The surface that this nanobody covered lay on an integration host factor-like helix-two turn-helix domain-containing protein from Actinomycetes. It comprised two helical stretches and their adjoining loops, where charged and polar groups mingled with hydrophobic side chains. All structures and binding outcomes described here were computed, and none was measured.

Target sequence: MALPVLTPEQRAEALEKAGVARKARGELLAAVKAGELTVSDVLAKAETDEVAKKTKVSALVKALPGVGPVKAAQILEELSIAETRRIGGLGTNQRHALLGIIA

Starting nanobody, numbered sequentially along its chain: QLQLVESGGGLVQAGGSMRLSCAASGTIDKYQLGWHRQAPGKQRELVARIGRYFTIYDDSVKGRFTISRDNTKNTVYLQMNSLKVEDTAVYYCAAIRTGPGGDGGEIAYWGQGTQVTVSS

CDR2 supplied most of the initial contact. Its R52, Y53 and F54 met the target around K71 to L79, while Y53 through I56 lay along the target's H96 to I102. Q32 in CDR1 and G99 in CDR3 added hydrogen bonds to target E78 and S80, respectively. Each variant was made from, and compared with, the best design so far, called the working design.

The first variant was F54L/G99R. Binder F54 had rested against target E78, L79 and G100, and the G99 backbone had bonded to target S80. The pair tended to worsen predicted binding and was dropped. No reliable pose emerged, so loss of the ring's broad packing surface was only one possible cause.

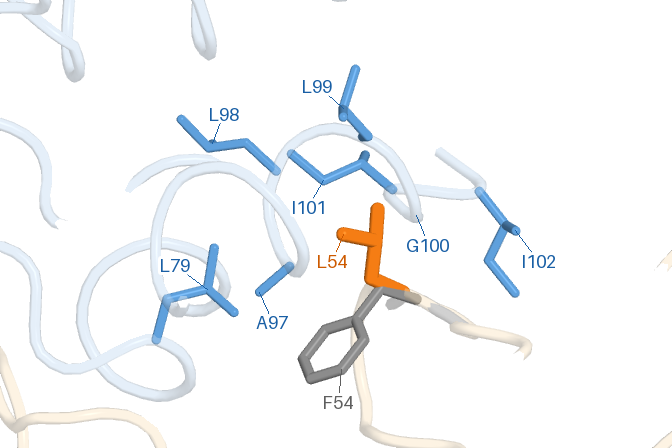
F54L overlaid on the earlier pose near target L79, A97 and G100, with the old side chain gray, the new one orange and target residues blue. The close-ups each come from a single predicted structure, whose polar contacts are dashed; a bond that most other predictions lack is treated as absent in the text.

Y53F/T55I altered a tyrosine that lay against target K71, Q74 and I75, and a threonine whose backbone paired with target G100. Against the target, these edits made for a better predicted binder, and both were kept. F53 gave up the hydrogen bond to Q74 but retained the packing, and its backbone bonded to target E78. I55 preserved the backbone pairing and reached target I102, plausibly burying more hydrophobic surface.

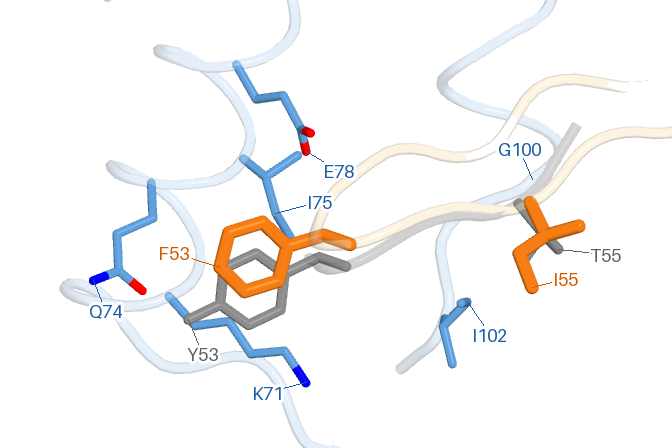
Y53F/T55I with target K71, Q74, I75, E78, G100 and I102.

F53L/T98K/G99Y replaced that phenylalanine along with two CDR3 residues: T98, which grazed target E78 and S80, and G99, bonded to S80. I would call this variant a heavy loser for predicted binding. It could not be placed with confidence, leaving no contacts to explain the loss.

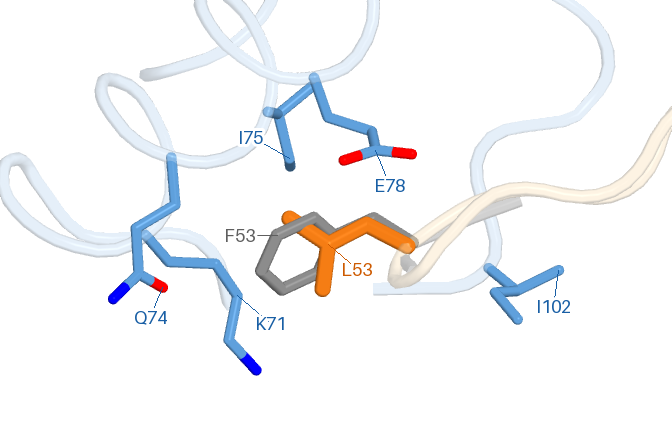
F53L beside target K71, Q74 and I75.

G51P/G105F replaced two glycines, one in CDR2 brushing target E78 and one in CDR3 brushing target N93. Considered together, the edits greatly worsened modelled binding and yielded no dependable pose. Glycine fits tight spaces and unusual backbone angles, so either position might have mattered despite making little contact.

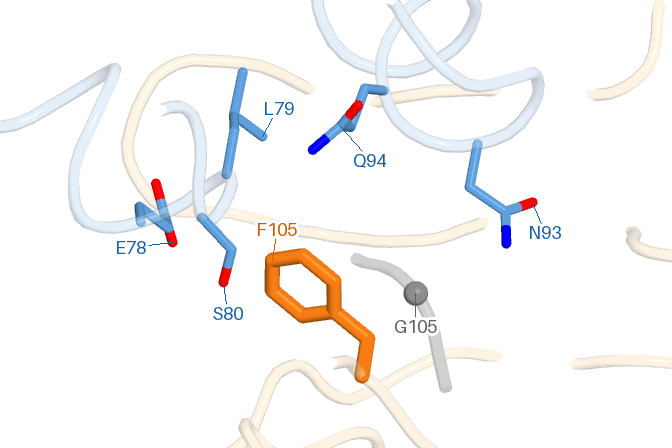
G105F overlaid on the earlier pose near target N93 and Q94.

In I56F/T98S/G102S, the outgoing isoleucine had leaned on target H96 and A97, while binder T98 and G102 had only skimmed the region around target S80. The combination made for a better predicted binder and became the working design. F56 packed against H96, S98 bonded to the target's E78 backbone, and S102 found no steady partner. Binder D103 also engaged target N93. Ring contact with histidine or a better-seated CDR3 could have supplied the gain.

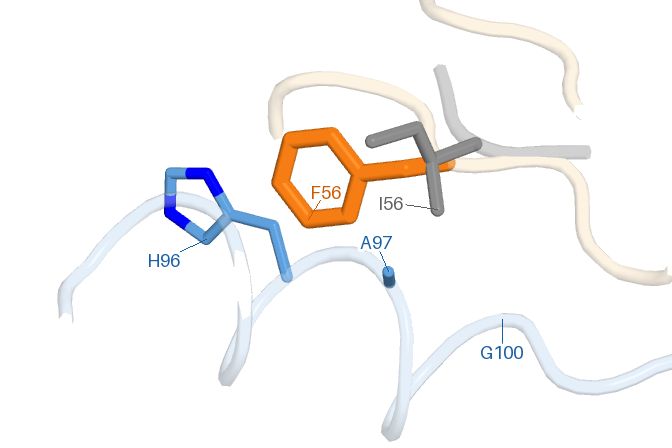
I56F with target H96, A97 and G100.

F53Y/G105A restored the hydroxyl to the ring lying on target K71, Q74 and I75, and added a methyl where glycine had brushed target N93. I would call the pair about neutral for predicted binding, and it was not adopted. Y53 regained its bond to Q74, while A105 remained peripheral. That bond perhaps only repaid the cost of displacing water.

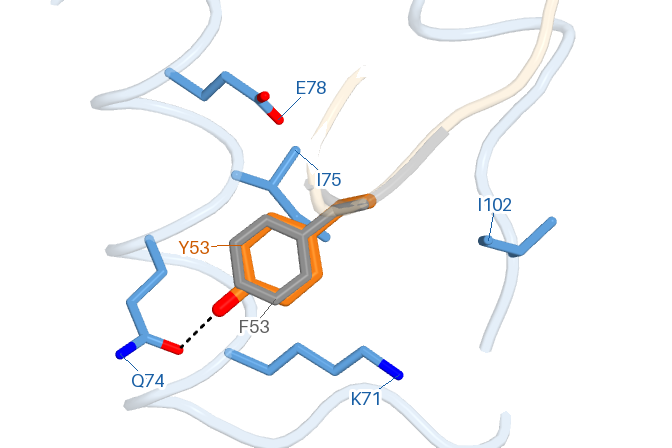
F53Y beside target K71, Q74 and I75.

G51I/I55Y/S102A changed the glycine near target E78, the isoleucine on target G100 and I102, and a serine without a lasting contact. These edits sharply worsened computed binding. Without a trustworthy pose, crowding by the two larger CDR2 side chains remained a conjecture.

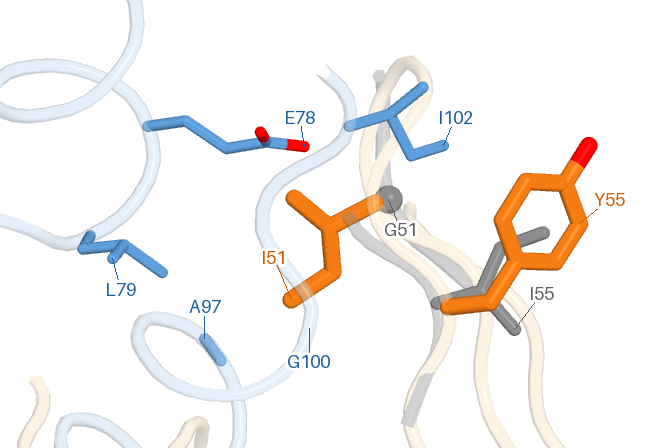
G51I/I55Y overlaid on the earlier pose near target E78, L79, G100 and I102.

R49Y/F54V/F56D replaced an arginine bonded to the target's N93 backbone, the ring over target E78, L79, A97 and G100, and the ring on target H96. This made for a worse predicted binder. The pose shifted: Y49 bonded to E78, V54 kept much of the packing, and binder D56 and D59 bonded to H96. Binder Q32, S98 and G99, however, lost their bonds to target E78 and S80, a loss the new contacts apparently did not repay.

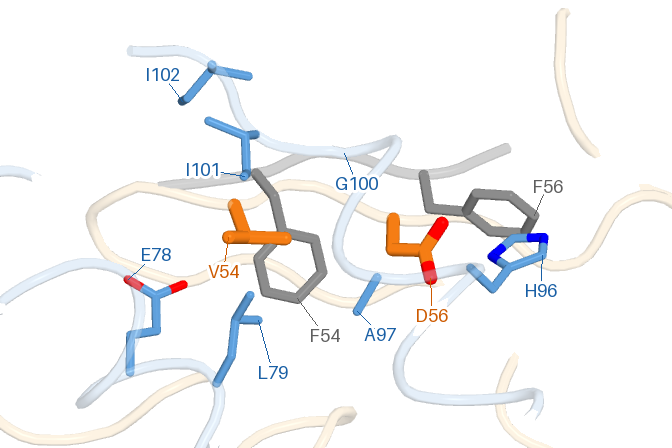
F54V/F56D with target E78, L79, H96, G100 and I101.

F53Y/I55L/F56I exchanged the side chains that met target Q74, I102 and H96, respectively. I would count it a loser for predicted binding. Each replacement kept its predecessor's partners, but binder D103 lost contacts with target G91, T92 and N93. Since tyrosine at 53 had been tolerated earlier, the edits at 55 and 56 were likelier causes, perhaps acting through the seating of CDR3.

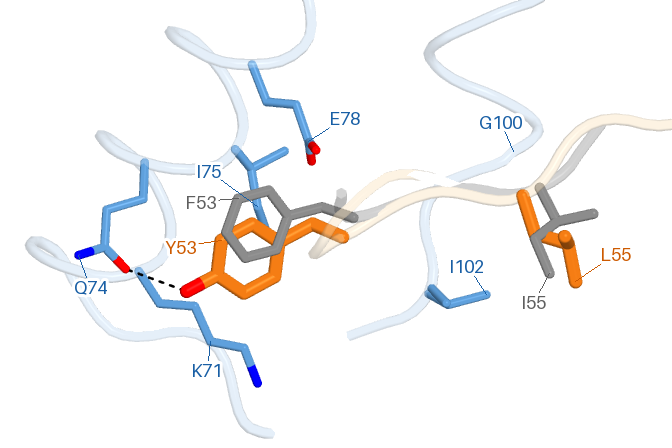
F53Y/I55L with target Q74, I75, G100 and I102.

G51L/F54W enlarged both the glycine beside target E78 and the ring lying across target L79 and G100. Taken together, they left modelled binding far worse, with no convincing placement. Either side chain might have been too bulky for the available space.

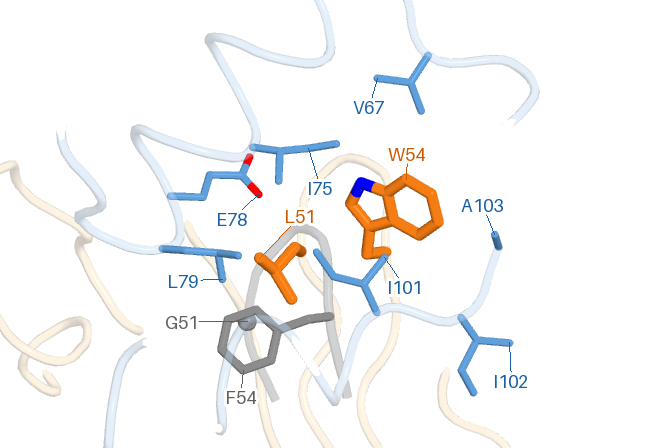
F54W/G51L near target I75, E78, L79 and I101.

G51H/R52K concerned two neighbours of target E78, which G51 had grazed and the R52 backbone had bonded. Against the target, the pair made for a much worse predicted binder. H51 pressed on E78, but K52 scarcely reached it, and binder Q32 and F53 lost their bonds to it, as F54 lost its packing there. The histidine probably intruded on the arrangement around this glutamate.

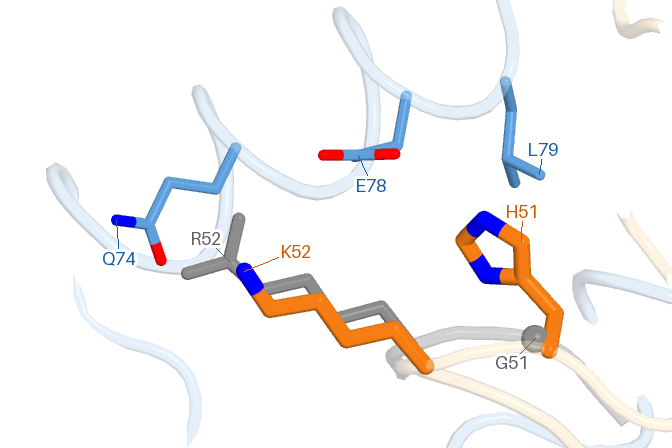
R52K/G51H with target Q74, E78 and L79.

G51A/F56T added just a methyl to the glycine near target E78 and removed the ring from target H96. I would judge it a loser for predicted binding. A51 packed against E78 and T56 against target A97, while binder S98 lost its bond to E78 and D103 released target G91 and T92. The milder decline than with larger residues at 51 was consistent with limited room, though accompanying edits clouded the comparison.

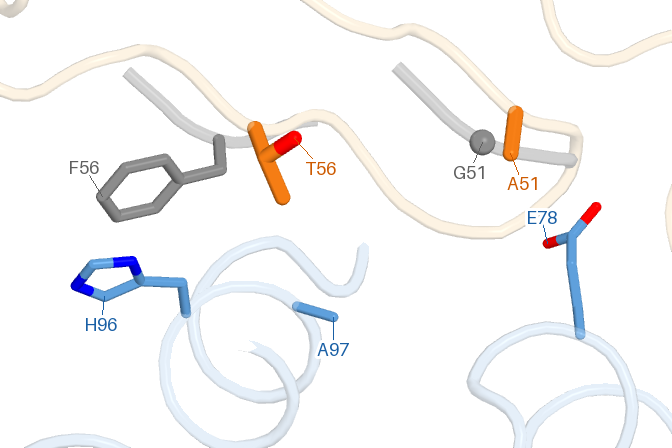
F56T/G51A with target E78, H96 and A97.

R49S/F53T/F56I shortened three side chains, which had touched target N93, the K71 to I75 patch, and H96. The combination worsened expected binding severely. No pose was secure enough to interpret, although thinning several contacts at once was a plausible cause.

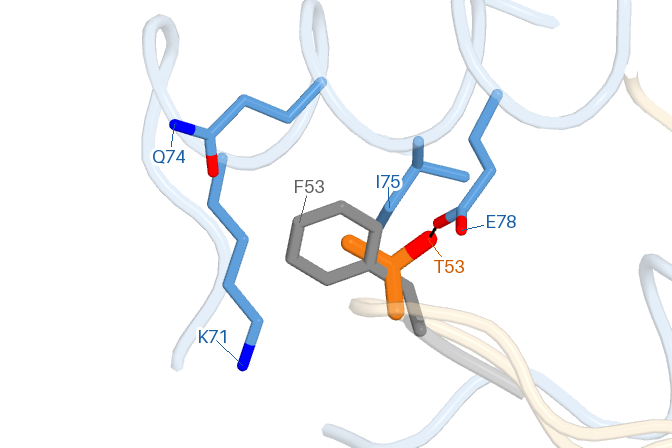
F53T near target K71, Q74, I75 and E78.

F53V/S98I put branched hydrophobic residues in place of the ring on target K71, Q74 and I75 and the serine bonded to the target's E78 backbone. It made for a poorer binder in the prediction. V53 touched I75 and E78 but no longer K71 or Q74, and I98 had no hydroxyl to maintain the bond. Either loss could have contributed.

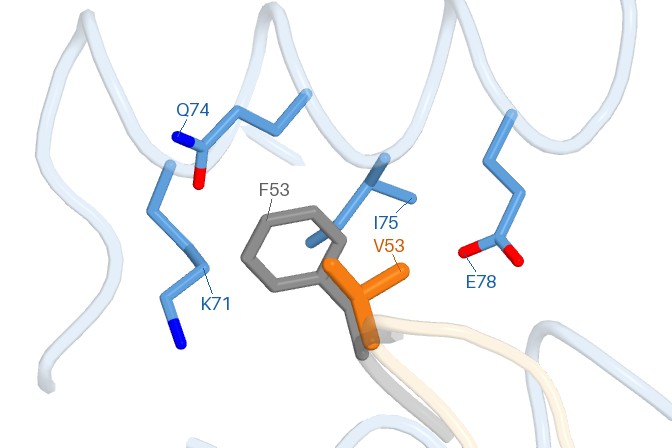
F53V with target K71, Q74, I75 and E78.

I55T/S98H/G99Y altered the residues touching target I102, E78 and S80, respectively. I would call this a loser for modelled binding. T55 lost both the I102 packing and the backbone bond to target G100, and H98 lay against E78 without bonding. These losses seemingly outweighed new bonds from binder S102 to target S80 and Q94, even though Y99 kept its backbone bond.

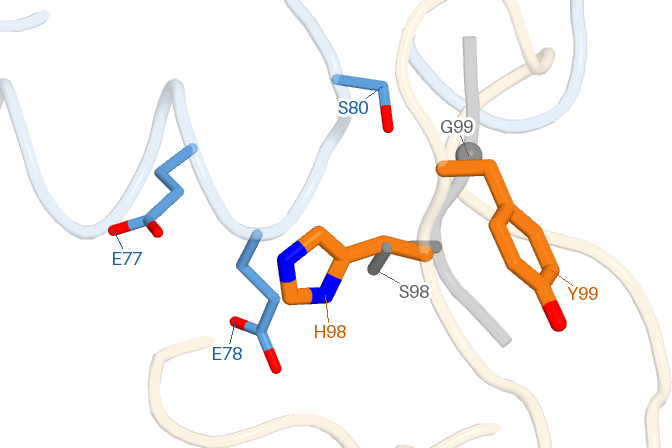
S98H/G99Y with target E77, E78 and S80.

F53D/P100R introduced charges in place of the ring on target K71, Q74 and I75 and a CDR3 proline that skimmed target S80. Considered together, the edits improved predicted binding, and both were kept. D53 still touched K71 and I75, while R100 remained marginal. Binder R52 gained packing on target Q74 and a bond to its backbone, and S102 bonded to target Q94. Those gains, and possibly attraction to K71, may have offset the closeness of D53 to the like-charged target E78.

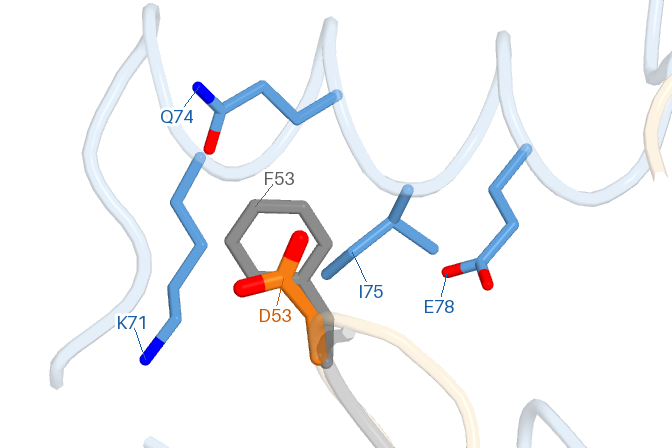
F53D with target K71, Q74, I75 and E78.

This last variant, Y53D/T55I/I56F/T98S/P100R/G102S relative to the start, was the best overall. It was predicted to bind far better than the starting nanobody, with moderate confidence in the modelled interface.

Final sequence: QLQLVESGGGLVQAGGSMRLSCAASGTIDKYQLGWHRQAPGKQRELVARIGRDFIFYDDSVKGRFTISRDNTKNTVYLQMNSLKVEDTAVYYCAAIRSGRGSDGGEIAYWGQGTQVTVSS

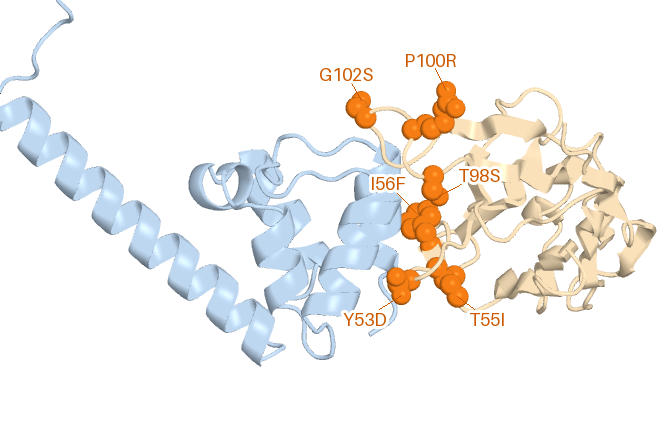
The final complex, with the target pale blue, the binder pale orange and side chains differing from the start as orange spheres.

The predictions favored a binder that surrounded target E78 and paired its CDR2 backbone with target G100 and I102. The preferred packing came from phenylalanine at 54 over target L79, isoleucine at 55 against I102, and phenylalanine at 56 against target H96. Around these, binder R52 formed a salt bridge with target E77, R49 met target N93, and D103 held the target's G91 to Q94 stretch. Position 53 did not require a ring: aspartate served, although variants bearing leucine, valine or threonine there fared worse. A small serine suited 98.

The predictions argued against replacing glycine at 51, resizing F54, giving up R49 or the ring at 56, and adding bulk at 98 or 99. Because every variant combined edits, these preferences were inferences from recurring patterns, with no single edit tested alone.